The target, a bacterial SnoaL-like domain protein: MDAEHTLLQRLRAANEAWTQGRPEEVAEFFHPSVVMAAPDGRVLVRGRVEMVQSFVDYAEGARTVRFEEFEHRVQVSGDTAVVSYLFEVEYVVLEEPGVNHVERGRELLVFARGGERDDWTVIWREQTPLDAPELD

The starting binder, an antibody Fv: VH: QVQLQESGPGLVKPSETLSLTCSVSGASMRFGDWIWIRQPAGKGLEWIGRFYPSFWIDYNPSLRSRVTMSVDTSKNQFSLKLTSVTAADTAVYYCARSLGFSISNVYLHYWGQGTLVTVSS VL: DIQMTQSPATLSASVGDRVSITCRASQSIGSFLAWYQQKPGKAPKLLIYKASILYSGVPSRFSGSGSGSEFTLTISSLQPDDFAIYYCQQSLSEPYTFGQGTKVEIK

Computed backbone of the complex, before any changes:
Amino acid sequence: MDAEHTLLQRLRAANEAWTQGRPEEVAEFFHPSVVMAAPDGRVLVRGRVEMVQSFVDYAEGARTVRFEEFEHRVQVSGDTAVVSYLFEVEYVVLEEPGVNHVERGRELLVFARGGERDDWTVIWREQTPLDAPELD
Amino acid sequence: QVQLQESGPGLVKPSETLSLTCSVSGASMRFGDWIWIRQPAGKGLEWIGRFYPSFWIDYNPSLRSRVTMSVDTSKNQFSLKLTSVTAADTAVYYCARSLGFSISNVYLHYWGQGTLVTVSS
Amino acid sequence: DIQMTQSPATLSASVGDRVSITCRASQSIGSFLAWYQQKPGKAPKLLIYKASILYSGVPSRFSGSGSGSEFTLTISSLQPDDFAIYYCQQSLSEPYTFGQGTKVEIK
Repeated sequence: MDAEHTLLQRLRAANEAWTQGRPEEVAEFFHPSVVMAAPDGRVLVRGRVEMVQSFVDYAEGARTVRFEEFEHRVQVSGDTAVVSYLFEVEYVVLEEPGVNHVERGRELLVFARGGERDDWTVIWREQTPLDAPELD
Repeated sequence: QVQLQESGPGLVKPSETLSLTCSVSGASMRFGDWIWIRQPAGKGLEWIGRFYPSFWIDYNPSLRSRVTMSVDTSKNQFSLKLTSVTAADTAVYYCARSLGFSISNVYLHYWGQGTLVTVSS
Repeated sequence: DIQMTQSPATLSASVGDRVSITCRASQSIGSFLAWYQQKPGKAPKLLIYKASILYSGVPSRFSGSGSGSEFTLTISSLQPDDFAIYYCQQSLSEPYTFGQGTKVEIK
């Protein structure tokens, strides 16, 4: 199984976990020192514990109606890889079930592995919001 | 029903610290984003700072050196401190909530009533 | 910071008029724009998000349009309840900045 297949399989498994109400399972996807940054470079989240908590908070406060990922791009260089992809998520906030949310973006992930093992984890995460193409 | 209510002293002396608390009812503070905004008399709205989910904080750069925000989840409250105040800090202060889980899609769905803070000798 | 500029500053109109308010961003913000209504002594209320989507409970006489750097709020038939100050807000990046406001007042 080549690195690209492994990386995309890990990504799909992580996205399935948090969208299907198993948010704690994303912990193995993230490096302990992972960072989430805004497109302008500001650090928004530091560390795996805080990162996983954000998914736990989502799963407790929202229900995913639909999640799509597409247009994946992968570049592998030694023990580092970059994955980018487009996503669309539709969810309902449980406290206000009459309000639907649809969010679209590009996610950029930088993976690293620990030398001789194929144990890719995310060390850097960014999201860039995209406009909704279907505004009626 | 989600409700937000600001409380704190309405009068603060120059050079002192302005302190406000937003009390939240009808919602858990674990969901959505929580914001402080101010509005000087007859002027527009100014973003002060935002708690992200899991209570990370980002401040307006123009205020960052003087502002501190904090949260007390056991009381379902979040707070604002602004140090070294001047007359320019006289404003109505609002707390607000955004429902999204997005870094950039922040829309202010709920607002408190606002509380006037006057900076005067 | 992304600067938001509204025009006009004040708009005088009669009940039943069609009114439009323009908001310009200092750089492209895509569709990441909201409109708020504020009445005297009250907090703002969200009207429109993502430039054109009406928030729950907002009357259909309100509509938003535009993308990139120029946006319009339109009230198709002004009602007595609509005399207020209107603000746009960009939602692309922090600090989330507001326009200076447009006051809609009775003619």

The site includes an acidic helical face (Asp57, Glu60), nonpolar and aromatic surfaces (Met36, Leu44, Tyr58, Tyr91, Val93, Pro129) and charged loop residues (Arg42, Glu95, Glu96, Asp131).

Binder residues are marked HC (heavy chain) or LC (light chain); unmarked residues belong to the target. Numbering runs sequentially along each chain, not by an antibody scheme. Each candidate is built on the reference, the best design so far, initially the starting binder. All structures and outcomes here are computed, not measured.

## Candidate 1

True or false: HC p.Arg30Lys, p.Phe31Leu, p.Tyr52Ile and p.Leu99Gln would boost affinity.

Result: False; predicted affinity goes down. HC Arg30 forms salt bridges with Asp57 and Glu60, whereas lysine keeps only the latter, a possible cause. HC Leu31 preserves the helix packing, HC Gln99 hydrogen-bonds to Glu96 and rests on His101, and HC 52 has no stable contact either way.

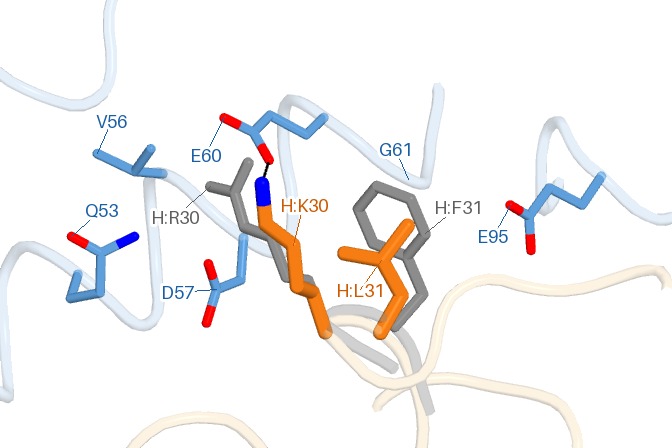
HC p.Phe31Leu and p.Arg30Lys near Asp57, Glu60 and Gly61, with old side chains gray, new ones orange and target residues blue. Here and below, any dashes link polar atoms that lie close in one sampled model; the description keeps to bonds found in a majority of the models.

## Candidate 2

How does the binder with HC p.Phe101Glu and LC p.Phe32Asn compare with the reference?

Result: It probably underperforms by a wide margin. HC Phe101 lies against Tyr58 and Tyr91, and LC Phe32 against Pro129, Leu130 and Asp131. Polar replacements plausibly spoil this packing, but the new complex cannot be modelled reliably.

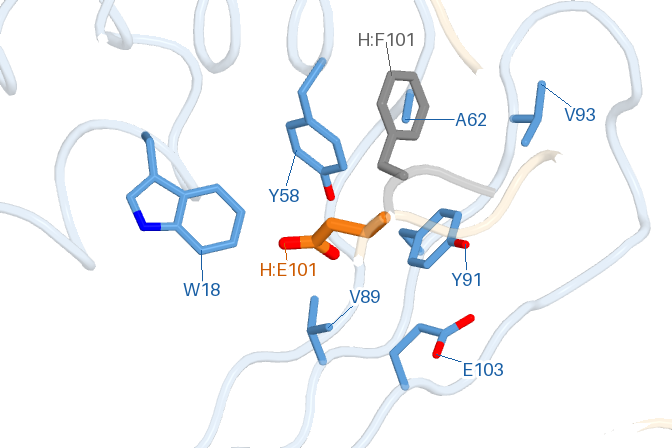
HC p.Phe101Glu near Tyr58 and Tyr91.

## Candidate 3

Is the variant with HC p.Arg30Pro and p.Tyr52Asp a weaker or stronger partner?

Result: Much weaker, the prediction suggests. Proline cannot reproduce the salt bridges of HC Arg30 and may distort the loop, while HC Asp52 adds charge at a previously unengaged position. Without a dependable structure, both explanations remain tentative.

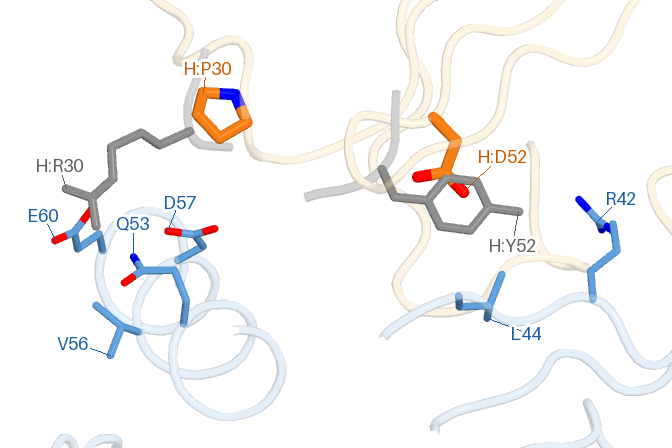
HC p.Arg30Pro and p.Tyr52Asp with Arg42, Leu44, Asp57 and Glu60.

## Candidate 4

How does predicted affinity change with HC p.Leu99Ile and LC p.Ser31Arg?

Result: It holds about steady, and the reference stays. HC 99 shifts its packing from Glu96 to Val93, while LC 31 loses its backbone hydrogen bond to Asp131. HC Ser54 swaps a bond to Asp57 for one to the Leu44 backbone, so gains and losses may cancel.

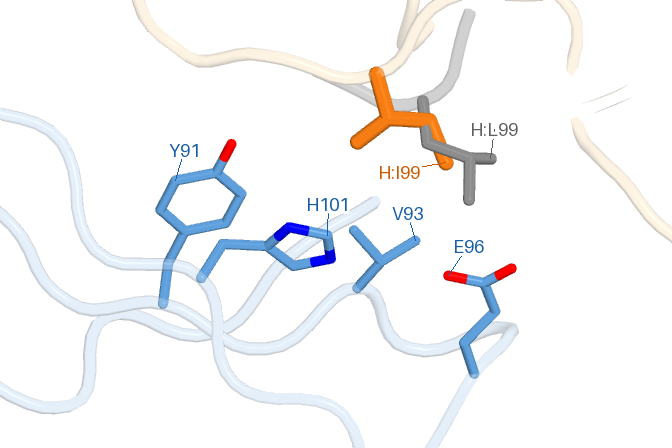
HC p.Leu99Ile near Val93 and Glu96.

## Candidate 5

Are HC p.Phe31Leu and p.Phe101Lys expected to increase affinity?

Result: No; a decrease is expected. Both positions keep their packing partners, and HC Lys101 adds a backbone hydrogen bond to Glu103, so the contacts do not explain the drop. Burying a charge against Tyr58 and Tyr91 may be costly.

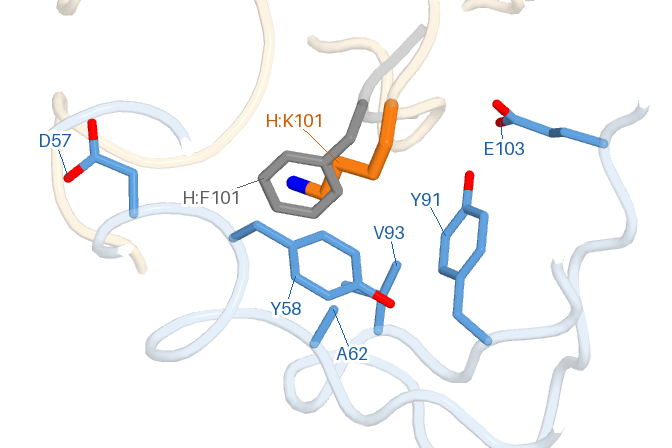
HC p.Phe101Lys near Tyr58, Tyr91 and Glu103.

## Candidate 6

Do HC p.Ser104Asn, p.Asn105Ala and p.Tyr110Gly, with LC p.Tyr49Met, strengthen the binder's hold?

Result: No, modelled binding stays roughly where it was, and none is kept. HC 104 still rests on Pro129, while HC 105 and LC 49 give up only glancing contacts. The hydrogen bond from HC Tyr110 to Glu96 disappears, perhaps offset by new bonds to Val43 and Glu103 elsewhere.

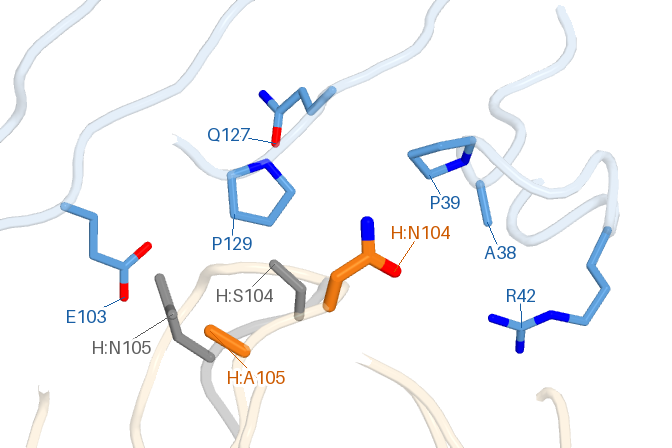
HC p.Ser104Asn and p.Asn105Ala near Glu103 and Pro129.

## Candidate 7

True or false: HC p.Phe101Ile and p.Asn105Leu would boost affinity.

Result: True, predicted affinity goes up, and this becomes the reference. HC Ile101 retains the packing against Tyr58 and Tyr91 and the backbone bond to Tyr91, and also meets Glu103. HC 105, formerly just grazing Glu103, now lies against Pro129. Aliphatic side chains seem to suit these surfaces, though neither mutation is tested alone.

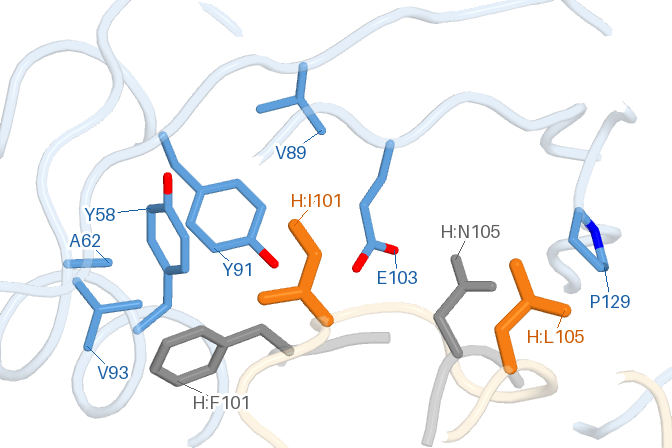
HC p.Phe101Ile and p.Asn105Leu with Tyr58, Tyr91, Glu103 and Pro129.

## Candidate 8

How does the binder with HC p.Ser28Tyr and LC p.Gly30Arg compare with the reference?

Result: It is predicted to outperform the reference, and replaces it. Both original residues only skim the target. HC Tyr28 now covers Asp57 and Glu60 and hydrogen-bonds to Asp57, while LC Arg30 pairs with Asp131 and bonds to the Pro129 backbone. The longer side chains plausibly help by reaching these acidic patches.

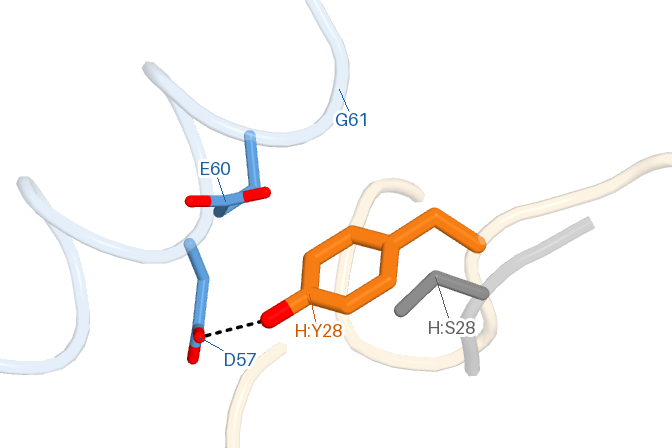
HC p.Ser28Tyr near Asp57 and Glu60.

## Candidate 9

Is the variant with HC p.Arg30His and LC p.Phe32Met a weaker or stronger partner?

Result: Weaker, as modelled. HC His30 touches Asp57 without arginine's salt bridge. LC Met32 keeps Asp131 but releases Pro129 and Leu130, and LC Arg30 loses its salt bridge too. Either mutation could be responsible.

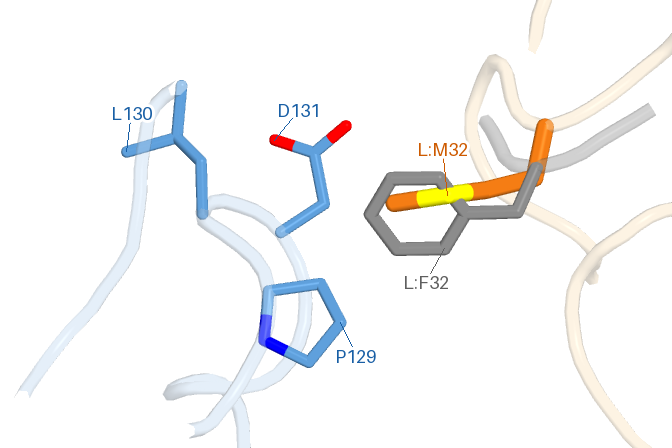
LC p.Phe32Met beside Pro129, Leu130 and Asp131.

## Candidate 10

What happens to predicted affinity with HC p.Ser102Asn, p.Ile103Val and p.Tyr110Ile, plus LC p.Ser31Lys?

Result: It falls. The shorter HC Val103 keeps Leu44 but loses Met36 and Ala38, and HC Ile110 gives up the hydrogen bond to Glu96. These losses apparently outweigh the new contacts of HC Asn102 with Glu103 and Pro129, and the closer fit of LC Lys31 against Asp131.

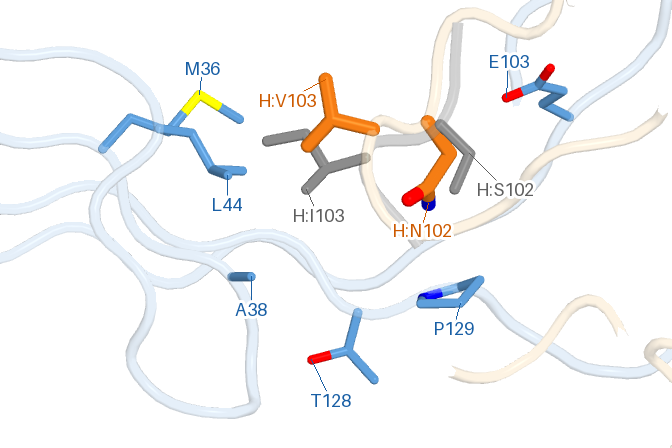
HC p.Ile103Val and p.Ser102Asn with Met36, Ala38, Leu44 and Glu103.

## Candidate 11

Are HC p.Gly26Thr and p.Arg30Lys expected to increase affinity?

Result: No; a decrease is expected. HC 26 loses only a faint contact with Glu95. HC Lys30 still meets Asp57 but forms no salt bridge, suggesting that arginine's reach and forked tip matter beyond its charge, although replacing glycine may also strain the loop.

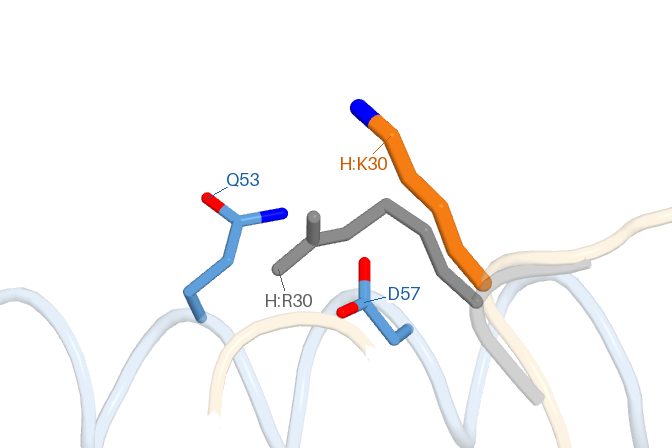
HC p.Arg30Lys near Gln53 and Asp57.

## Candidate 12

Do LC p.Lys50Asn and p.Ser56Tyr tighten the binder's grip?

Result: No, computed binding is about unchanged, and the reference stays. LC 50 loses its hydrogen bond to the Val102 backbone, while LC 56 contacts Val99 as before. New bonds from the heavy chain to Leu44 and Glu103 may compensate.

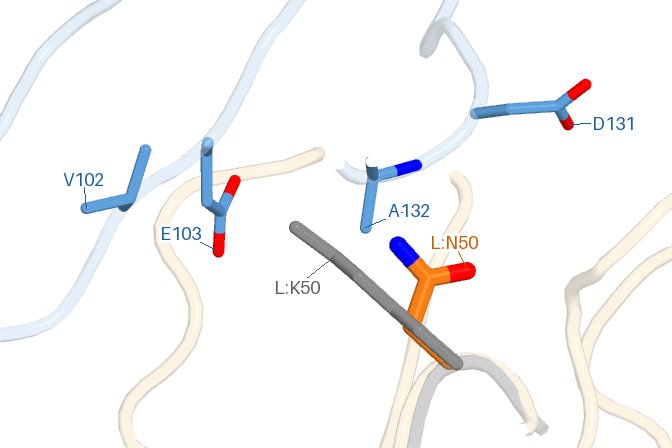
LC p.Lys50Asn near Val102 and Ala132.

## Candidate 13

True or false: HC p.Tyr28Val and p.Tyr52Phe would boost affinity.

Result: False; predicted affinity stays about level, and neither is kept. HC Phe52 rests on Leu44 as tyrosine does, so the hydroxyl seems dispensable. HC Val28 gives up the bond to Asp57 and most of the helix packing; the contacts do not explain why this costs so little.

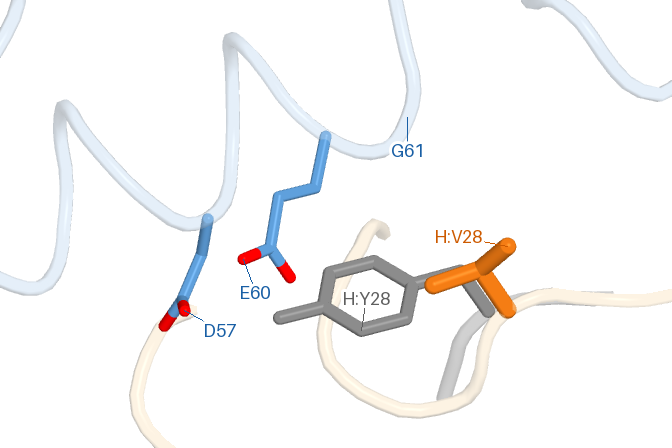
HC p.Tyr28Val near Asp57 and Glu60.

## Candidate 14

How does the binder with HC p.Ile103Tyr and LC p.Arg30Gly compare with the reference?

Result: It probably matches the reference, which stays. HC Tyr103 keeps Met36 and Leu44 but not Ala38, and LC Gly30 gives up the bonds to Pro129 and Asp131. The larger ring, or new light-chain packing on Ala132 and Pro133, may balance that loss.

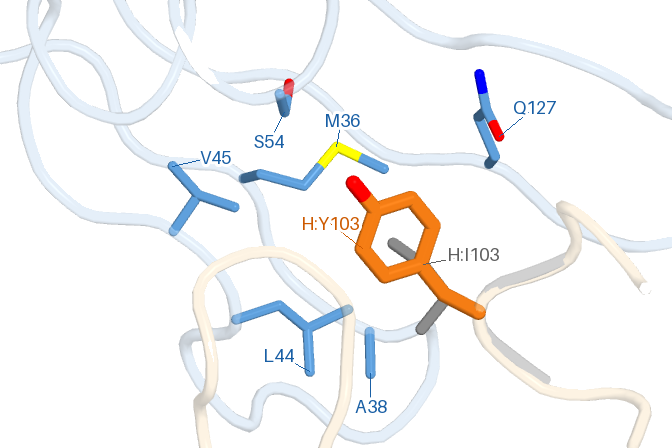
HC p.Ile103Tyr near Met36, Ala38 and Leu44.

## Candidate 15

Is the variant with HC p.Tyr28Asn and LC p.Lys50Tyr a weaker or stronger partner?

Result: Weaker, by prediction. HC 28 leaves Asp57 and Glu60 for a backbone bond to Glu95. LC 50 exchanges its Val102 bond for packing on Asp131 and Ala132. Similar losses are tolerated in candidates 12 and 13, so the cause may be their combination or these particular replacements.

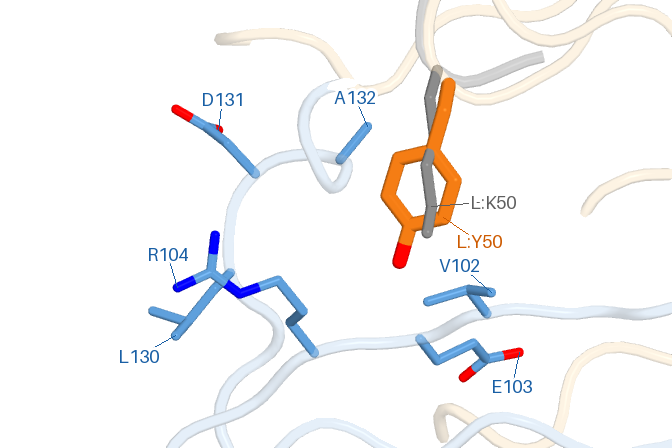
LC p.Lys50Tyr with Val102, Asp131 and Ala132.

## Candidate 16

What change in predicted affinity follows HC p.Arg97Ser and p.Ser104Gly?

Result: It falls sharply. HC 97 loses its salt bridge with Glu95, HC 104 leaves Pro129, and HC Leu99 loses its contacts with Tyr91 and His101. The arginine may both anchor and position this loop, though glycine's flexibility could contribute.

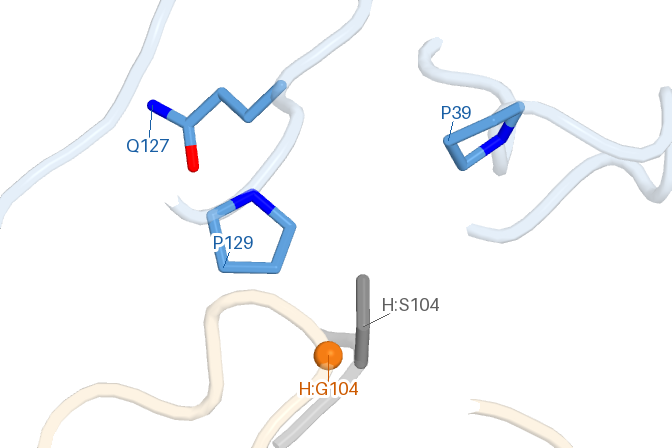
HC p.Ser104Gly near Gln127 and Pro129.

## Candidate 17

Are HC p.Trp56Phe, p.Leu99Val and p.Ile103Tyr, with LC p.Glu94Ser, expected to increase affinity?

Result: Yes, an increase is expected, and all four are kept. HC Phe56 stays on Leu44 without tryptophan's hydrogen bond, HC Val99 retains Tyr91 and Val93 but not His101, and HC Tyr103 still covers Met36 and Leu44. LC 94 sheds a marginal contact with Arg42. HC Ser54 gains a bond to the Leu44 backbone, but the contacts offer no clear explanation for the gain.

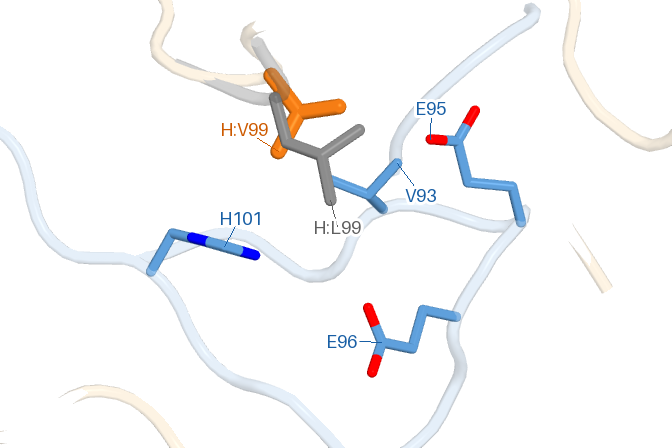
HC p.Leu99Val near Val93 and His101.

## What the target wants

Candidate 17 is the best overall and is predicted to bind far better than the start. It also carries the mutations of candidates 7 and 8.

Its sequence: VH: QVQLQESGPGLVKPSETLSLTCSVSGAYMRFGDWIWIRQPAGKGLEWIGRFYPSFFIDYNPSLRSRVTMSVDTSKNQFSLKLTSVTAADTAVYYCARSVGISYSLVYLHYWGQGTLVTVSS VL: DIQMTQSPATLSASVGDRVSITCRASQSIRSFLAWYQQKPGKAPKLLIYKASILYSGVPSRFSGSGSGSEFTLTISSLQPDDFAIYYCQQSLSSPYTFGQGTKVEIK

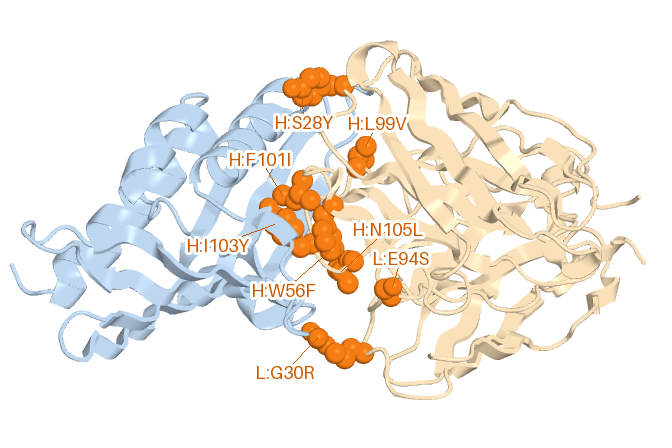
The final complex, with the target pale blue, the binder pale orange and side chains that differ from the start as orange spheres.

The predictions favor a nonpolar center flanked by arginines facing acidic residues. The center uses isoleucine at HC 101 against Tyr58, Val89 and Tyr91, leucine at HC 105 on Pro129, and a small branched residue at HC 99 on Val93. HC 103 appears to need enough bulk to span Met36 and Leu44, while rings at HC 52, HC 56 and LC 32 cover Leu44 and the stretch from Pro129 to Asp131.

Around that center, the predictions favor keeping HC Arg30 opposite Asp57 and HC Arg97 opposite Glu95. HC Tyr28 and LC Arg30 help as a pair, though each can be replaced alongside another mutation at little predicted cost.

The changes to avoid appear to be a charge at HC 101, any replacement of HC Arg30 (even lysine), and loss of HC Arg97 or LC Phe32. Because every candidate combines mutations, these preferences for single positions remain inferences.